Reshaping a nanobody loop against a PqqD family protein

The surface this nanobody covers has an exposed beta strand, a short loop and a neighbouring set of helices, with hydrophobic side chains flanked by aspartates. It belongs to a PqqD family protein from Alphaproteobacteria. Nothing here has been measured at the bench: every structure and every effect on binding is a model's prediction.

Target sequence: MIFPPETVFTRSPDPLTTEIDGDVVMMDLASSAYFNLDSIGAAIWARLETPTRFEDLCGELHARYDAPLDIIRRDVAALLADMLTHGLVRKEAT

Starting nanobody: QVQLQESGGGLVQAGGSLRLSCAVSGSISRINTVGWYRQAPGKQREFVASITSGGITNYRDSVKGRFTISRDNAKNTVYLQMNSLKPEDTAVYYCNAEKRISEPFPLTLGYWGQGTQVTVSS

Modelled complex:
């Protein structure tokens, strides 16, 4: 799944979060489920503290990590799609 | 959505045996790791045993040789066979299941069961 470059993402306010050794653990208070993001995923989570355009997020990761931009776009899109499905992030209305 | 249902707890004499079961809703084959944790009154929850989808097991040192974890994919169930039980094994035992849902930026989804009481009398 690929998002339009201008799609804006932000954290959902719903989960309780904590950081453990560079990982982010997110708990859904309404269920017995939790989520864990390791190093790069935790960096994406940190960036989404403020509303962020998909293309800006990918560009910042490309500047920070040694990987082709097309690979970054694909992998970030896959992560964001899963996080949307589980209510961890939101798309903002334009 | 994954739900975990523990069963098989109870009261047993020291030296006895119990088999705990953790029934996993949905397909257990999509779960990377299932484990057992325990919590005694006034203590922190501690690791007991785990088994991966590939069959790799890990145990807390104090239960090695006494406890065996196993996985039945056809029944979507993980078992903890507990032999040679001691009073210090008394605790609520919790099932935990974890699934990797994104690659290569791992997002791990985890679940806890509600727990089953194991009481070992002297």
């Amino acid at each position: 799944m690929i998002f339009p470059p201008e799609t804006v993402f932000t954290r959902s306010p719903d989960p309780l979060t904590t950081e453990i050794d560079g990982d982010v653990v997110m708990m859904d208070l309404a269920s017995s489920a939790y989520f864990n993001l390791d190093s790069i995923g935790a960096a994406i989570w940190a960036r989404l503290e403020t509303p962020t355009r998909f293309e800006d997020l990918c560009g910042e990761l490309h500047a920070r990590y040694d990987a082709p931009l097309d690979i970054i776009r694909r992998d970030v899109a896959a992560l964001l799609a899963d996080m949307l499905t589980h209510g961890l992030v939101r798309k903002e209305a334009t | 959505q994954v739900q975990l249902q523990e069963s098989g707890g109870g009261l047993v004499q020291a030296g006895g045996s119990l088999r705990l079961s953790c029934a996993v809703s949905g397909s257990i084959s999509r779960i990377n790791t299932v484990g057992w944790y325990r919590q005694a009154p006034g203590k922190q929850r501690e690791f007991v045993a785990s088994i991966t989808s590939g069959g790799i097991t890990n145990y807390r040192d104090s239960v090695k040789g006494r406890f065996t974890i196993s996985r039945d994919n056809a029944k979507n169930t993980v078992y903890l066979q507990m032999n040679s039980l001691k009073p210090e094994d008394t605790a609520v035992y919790y099932c935990n299941a974890e699934k990797r849902i994104s690659e290569p930026f791992p997002l791990t989804l985890g679940y806890w069961g509600q727990g089953t009481q194991v009481t070992v009398s002297s």

Residues are numbered sequentially along each chain, without an antibody numbering scheme. At the start, the binder works mostly through CDR3, its third variable loop. Binder T108, G110 and framework residue W112 pair backbone to backbone with target N36, Y34 and S32, while binder F105 and L107 meet hydrophobic side chains nearby. Each candidate is built from the best design so far, the reference, and compared with it.

Candidate 1. The I101F, S102F, L109Y variant of the binder loses a great deal of predicted affinity. In the reference, I101 rests against target H86, S102 hydrogen-bonds to target D82, and L109 lies on target F35. The variant cannot be placed reliably, so its contacts are unknown. Three aromatic rings may crowd the site, and phenylalanine lacks serine's hydroxyl, but no single change can be blamed.

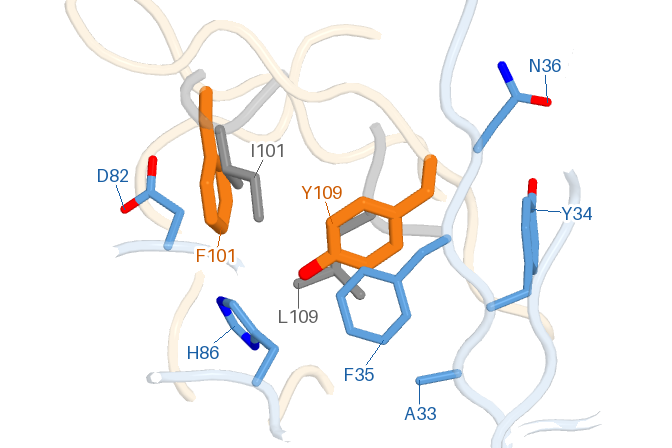
L109Y and I101F near target F35, D82 and H86, overlaid on the reference pose, with old side chains gray, new ones orange and target residues blue. Throughout, dashed lines are the polar contacts of just the one model drawn; the text goes by what most predictions agree on, which may be fewer bonds.

Candidate 2. Following F105M, L107I and Y111N, the target is expected to be bound far worse than by the reference. Binder F105 sits among target I40, I44, D75, V76 and L79; L107 meets target F35, L37, L79 and L88; Y111 covers target A33. The new binding geometry is uncertain. Losing two rings and moving leucine's branch point plausibly disturbs the hydrophobic fit in several places.

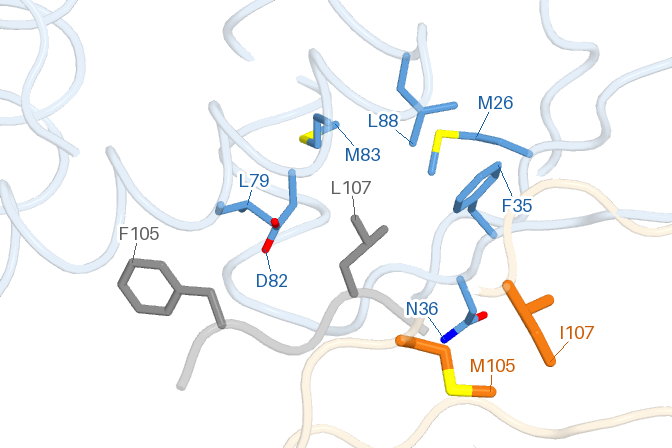
L107I and F105M, overlaid on the reference pose, near target F35, L79 and L88.

Candidate 3. When L107A is introduced into the reference, predicted binding is weakened. Alanine's methyl group cannot span the hydrophobic patch that leucine covers, from target F35 and L37 across to L79 and L88. No dependable pose emerges, but the likely reading is that the loop, as it stands here, relies on that filling.

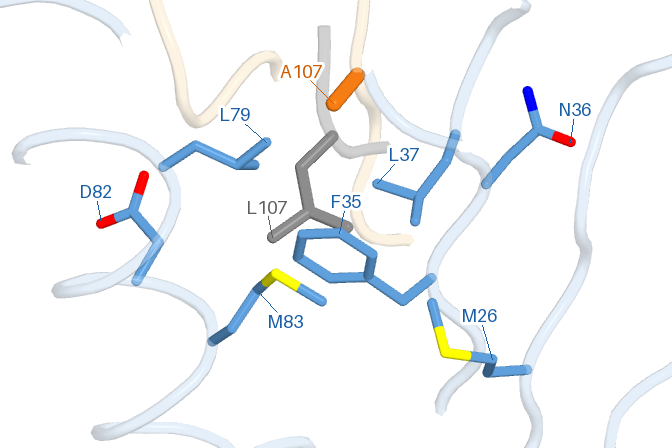
L107A with target F35, L37 and L79 around it.

Candidate 4. G110D on the target: probable impairment. Binder G110 makes a backbone hydrogen bond with target Y34, in the middle of the paired strands. The model does not settle on a position for the variant. Glycine fits tight spaces and allows unusual backbone angles, so an added charged side chain may interfere with the pairing.

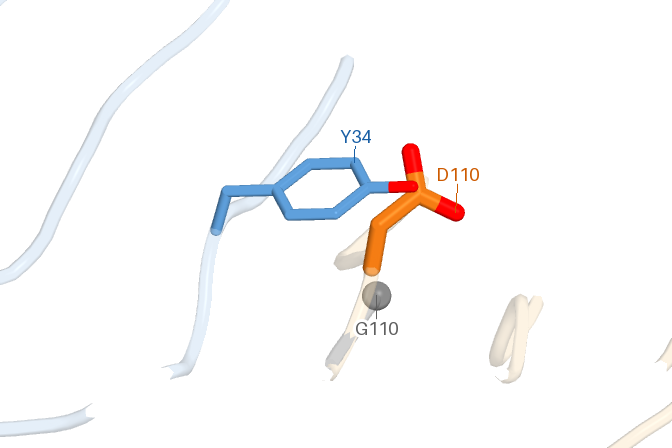
G110D beside target Y34, overlaid on the reference pose.

Candidate 5. The way I see it, L109F with G110I is a predicted loss for binding. A ring replaces the leucine lying on target F35, and a branched side chain replaces the glycine paired with target Y34. Both add bulk along the target's strand, which may be the trouble, though the new contacts are too uncertain to show it.

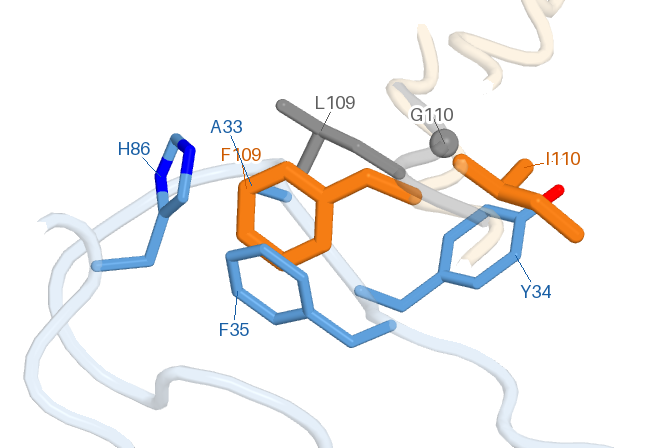
L109F and G110I, overlaid on the reference pose, near target A33, Y34, F35 and H86.

Candidate 6. Logged L107G. Predicted affinity for the target: worsened. Glycine removes the whole side chain facing target F35, L37, L79 and L88, and makes the backbone more flexible. Without a trustworthy pose the cause is an inference, but it agrees with candidate 3: simply emptying this position does not suit the starting loop.

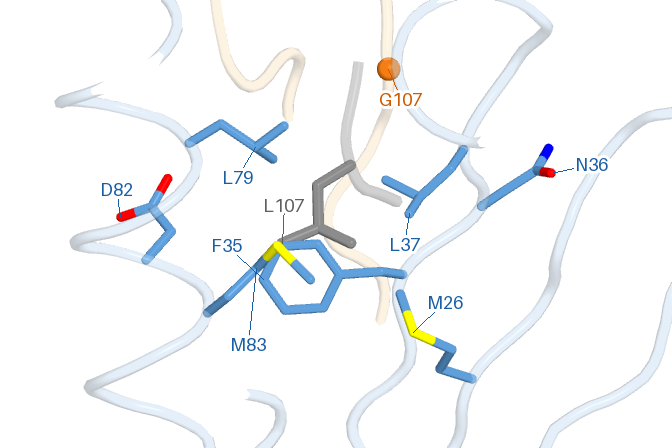
L107G near target F35, L37 and L79.

Candidate 7. The P104L, G110L variant of the binder loses predicted affinity. Binder P104 leans on target D75 and restrains the loop, while G110 pairs with target Y34. Where the leucines would sit is unresolved. Either could be responsible, although the result fits a preference for glycine at 110.

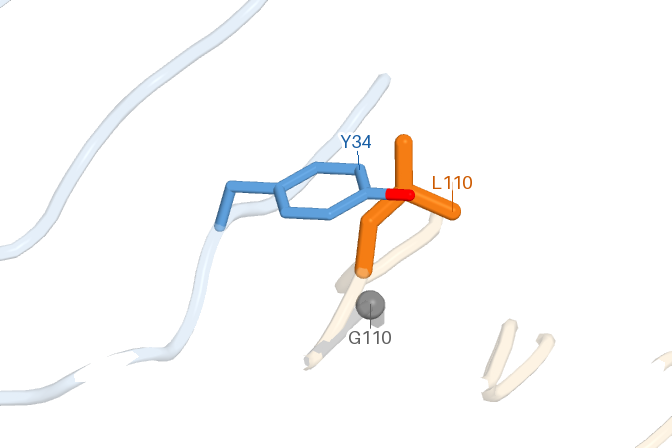
G110L next to target Y34, overlaid on the reference pose.

Candidate 8. Following I101T, T108N and Y111R, the target should be bound much worse than by the reference. The old residues touch target H86, N36 and A33 respectively, and the variant has no reliable placement. Asparagine can in principle keep the backbone bond of T108, but it favors strand geometry less than threonine does. The other two changes make nonpolar contact surfaces more polar, so there are several suspects.

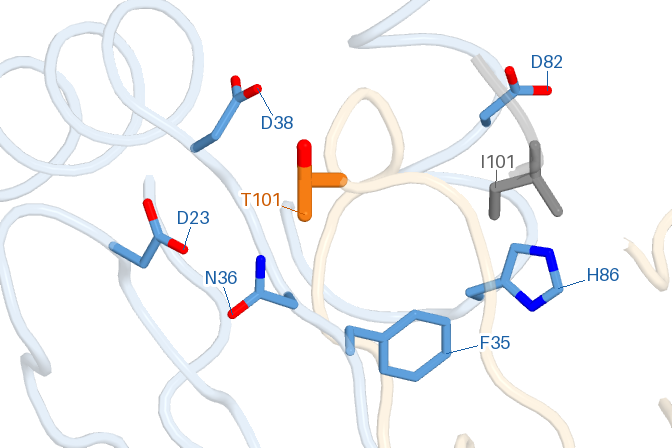
I101T, overlaid on the reference pose, with target F35, D82 and H86 among the residues drawn.

Candidate 9. When L109A and Y111F are introduced into the reference, modelled binding is weakened. The first shortens the side chain on target F35; the second keeps the ring that covers target A33 but drops its hydroxyl. Reduced cover of F35 is a reasonable guess, but the pose is in doubt and the changes are not separated.

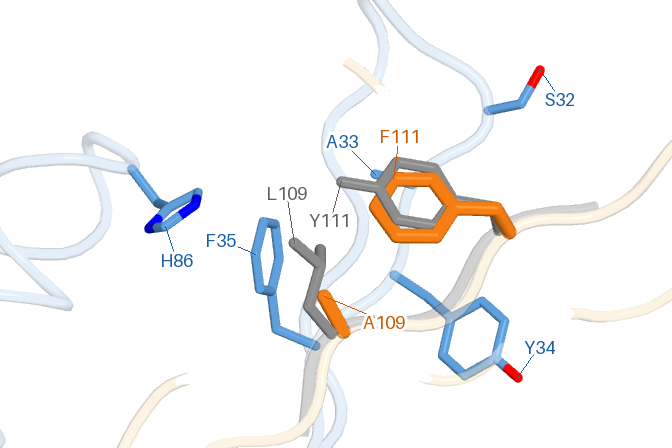
Y111F and L109A by target A33, F35 and H86.

Candidate 10. P106R, L109K and G110D on the target: probable impairment. In the reference, these positions meet target D38, F35 and Y34 respectively. Arginine might complement D38, but lysine brings charge to a hydrophobic contact, and G110D is already unfavorable alone. With no firm placement, this says little about the arginine itself.

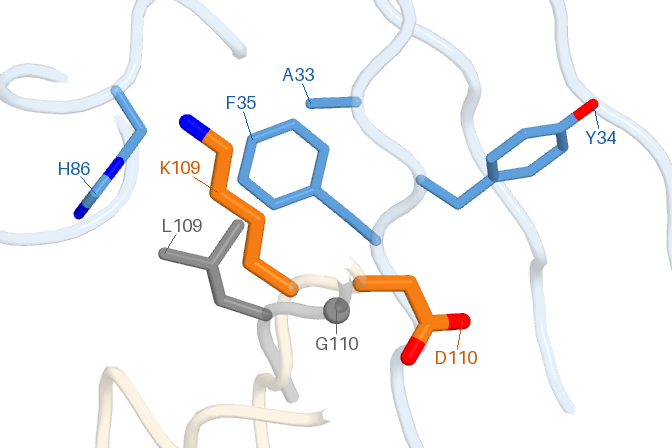
L109K and G110D alongside target A33, Y34, F35 and H86.

Candidate 11. The way I see it, K99I is a predicted gain for binding. Neither lysine nor isoleucine at this CDR3 position makes a lasting contact with the target, so the contacts do not explain the result. Isoleucine favors extended backbones and may help hold the loop in shape. K99I is carried forward into the new reference.

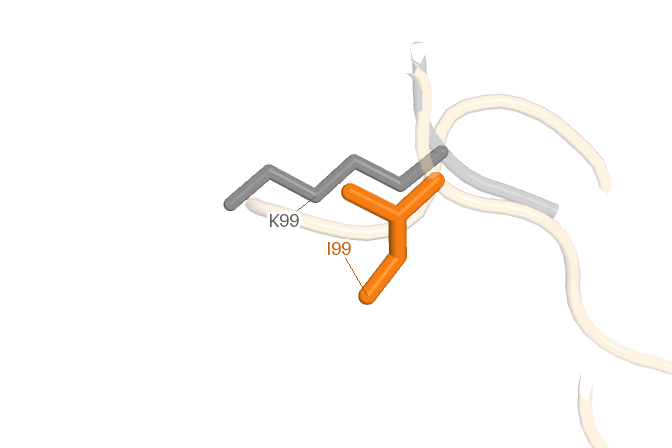
K99I, with no target residue close enough to be drawn.

Candidate 12. Logged P106G and L107A. Predicted affinity for the target: worsened. Binder P106 only grazes target N36, L37 and D38 in this reference, whereas L107 still covers target F35, L37, L79 and L88. The variant's pose is unclear. Loosening the backbone while shrinking its hydrophobic neighbor may leave this stretch poorly anchored.

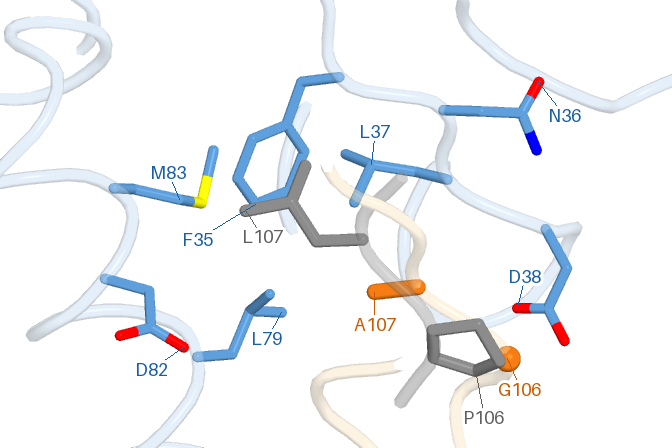
L107A and P106G near target F35, L37, D38 and L79.

Candidate 13. The I101R, S102E variant of the binder suffers a large drop in predicted affinity. Binder I101 lies against target F35 and H86, and S102 hydrogen-bonds to target D82. I cannot read new contacts from so uncertain a model, but glutamate could repel D82, and arginine is a poor stand-in for a compact hydrophobic group.

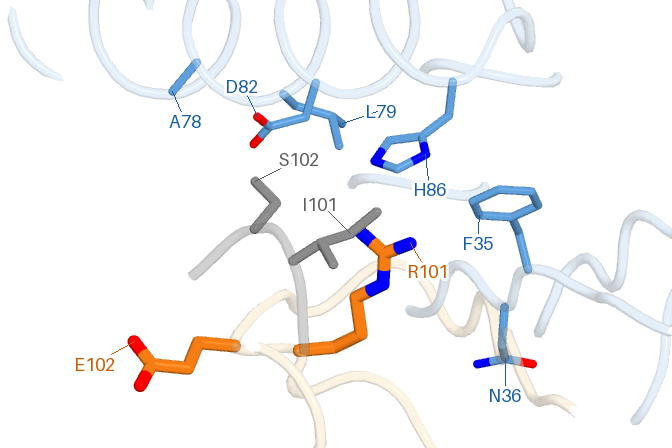
I101R and S102E, overlaid on the reference pose, near target F35, D82 and H86.

Candidate 14. Following F105V and P106K, the target is predicted to be bound far better than by the reference. Valine keeps only target I40 and L79 from the pocket that phenylalanine fills. Lysine, however, turns a glancing touch into close contact with target D38, including hydrogen bonds from the binder's backbone. Proline has no backbone NH to donate, so replacing it may be what matters; lysine's charge also suits an aspartate, though no salt bridge appears. Elsewhere, binder S102 and L107 settle against target D82, and I101 leaves target F35. The gain belongs to the pair, and both changes enter the reference.

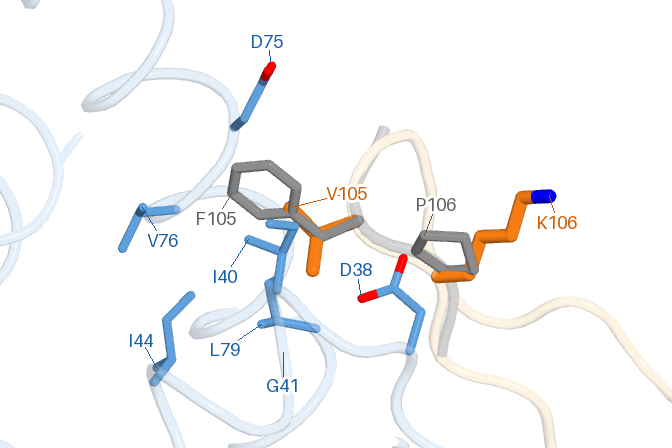
F105V and P106K with target D38, I40, I44 and L79.

Candidate 15. When P104A, V105F and L107A are introduced into the reference, predicted binding is improved. Alanine at 104 keeps proline's contact with target D75 and adds a hydrogen bond to it from the backbone. The restored phenylalanine reaches beyond target I40 and L79 to G41, I44, D75 and V76. Alanine at 107 gives up leucine's broad patch and just brushes target N36, L37 and L79. The surroundings shift too: binder I101 leaves target D82 and H86, and S102 loses its bond to D82, while R30 in CDR1 forms a salt bridge with D82, Q1 reaches target T85, and E98 gains contact with target Y34. L107A is unfavorable in earlier backgrounds, so perhaps this rearranged loop depends less on leucine; that does not show alanine helps. All three changes are kept.

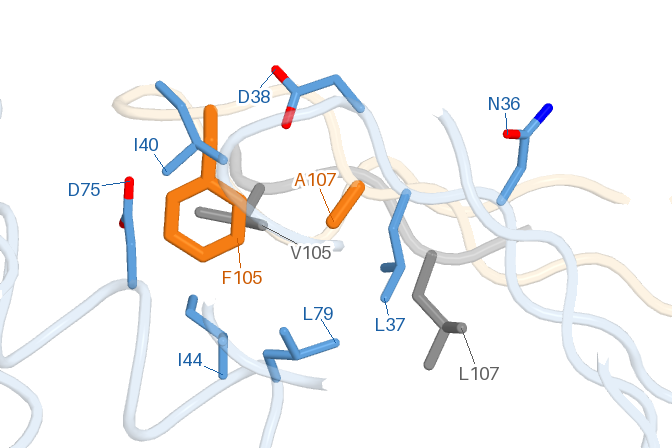
V105F and L107A near target L37, I40, I44, D75 and L79.

Candidate 16. Y111L on the target: probable impairment, and a large one. In the current reference, binder Y111 lies against target A33 and H86 and hydrogen-bonds to the histidine. Leucine offers neither a flat ring nor a hydroxyl, and the variant cannot be positioned with any certainty. This lone change suggests that hydrophobicity is not enough here.

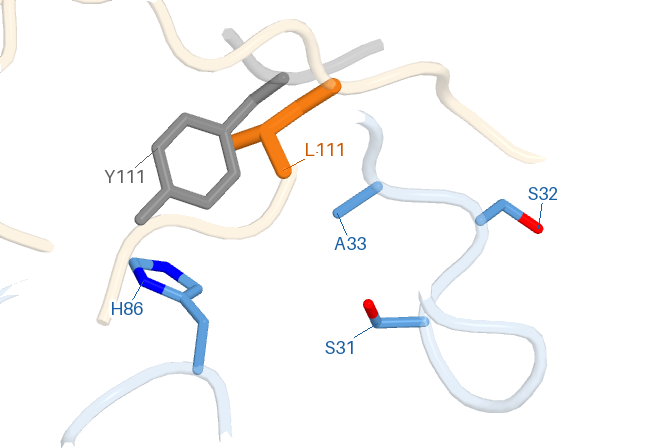
Y111L near target S31, S32, A33 and H86.

Candidate 17. The way I see it, L109Y is a heavy predicted loss for binding. Binder L109 now nestles against target F35, D82 and H86. Tyrosine is longer, more rigid and polar at its tip, and may not fit that space, although no reliable pose confirms a clash. It could also have contributed to the result of candidate 1.

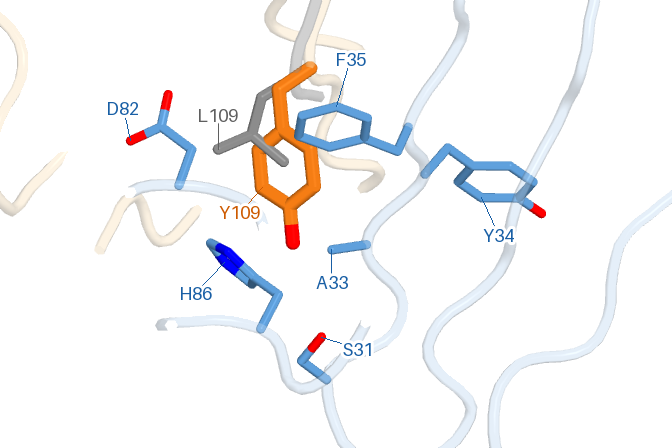
L109Y with target F35, D82 and H86 around it.

The best design overall is candidate 15, predicted to bind far better than the start and with a confidently modelled interface. It carries K99I, P104A, P106K and L107A, with phenylalanine back at 105.

Final nanobody: QVQLQESGGGLVQAGGSLRLSCAVSGSISRINTVGWYRQAPGKQREFVASITSGGITNYRDSVKGRFTISRDNAKNTVYLQMNSLKPEDTAVYYCNAEIRISEAFKATLGYWGQGTQVTVSS

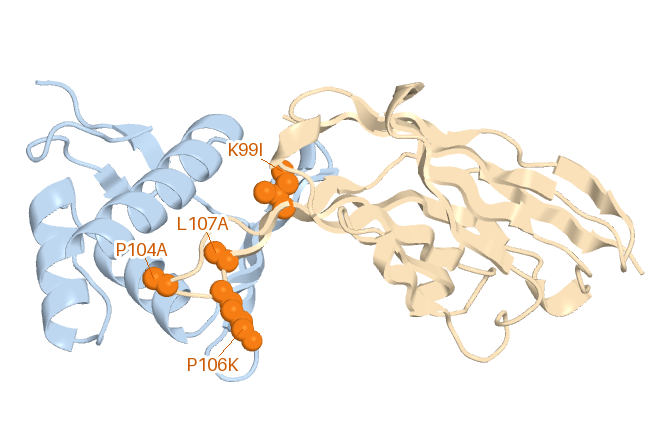
The whole final complex, with the target pale blue, the binder pale orange and side chains that differ from the start as orange spheres.

So what does this target want? The predictions favor a binder that pairs with its exposed strand, through T108, G110 and W112, while binder N96 and E98 hydrogen-bond to target Y34. Along that stretch they favor leucine at 109, glycine at 110 and tyrosine at 111. Every candidate replacing one of these fares worse, and G110D, Y111L and L109Y each do so alone.

At the loop's tip, they favor a hydrophobic residue at 105 facing target I40 and L79: valine can serve, and phenylalanine fills more of the pocket. On either side, alanine at 104 and lysine at 106 offer backbone hydrogen bonds to target D75 and D38, in place of prolines. Isoleucine is favored at 99, apparently indirectly, and stays at 101, where it ends up against target F35, A78 and L79. Binder R30 supplies a positive partner for target D82.

The predictions argue against adding a side chain at 110, an aromatic ring at 109 or, more tentatively, bulk or charge at 101 and 102. Shrinking L107 is also best avoided unless the loop around it is reshaped as well.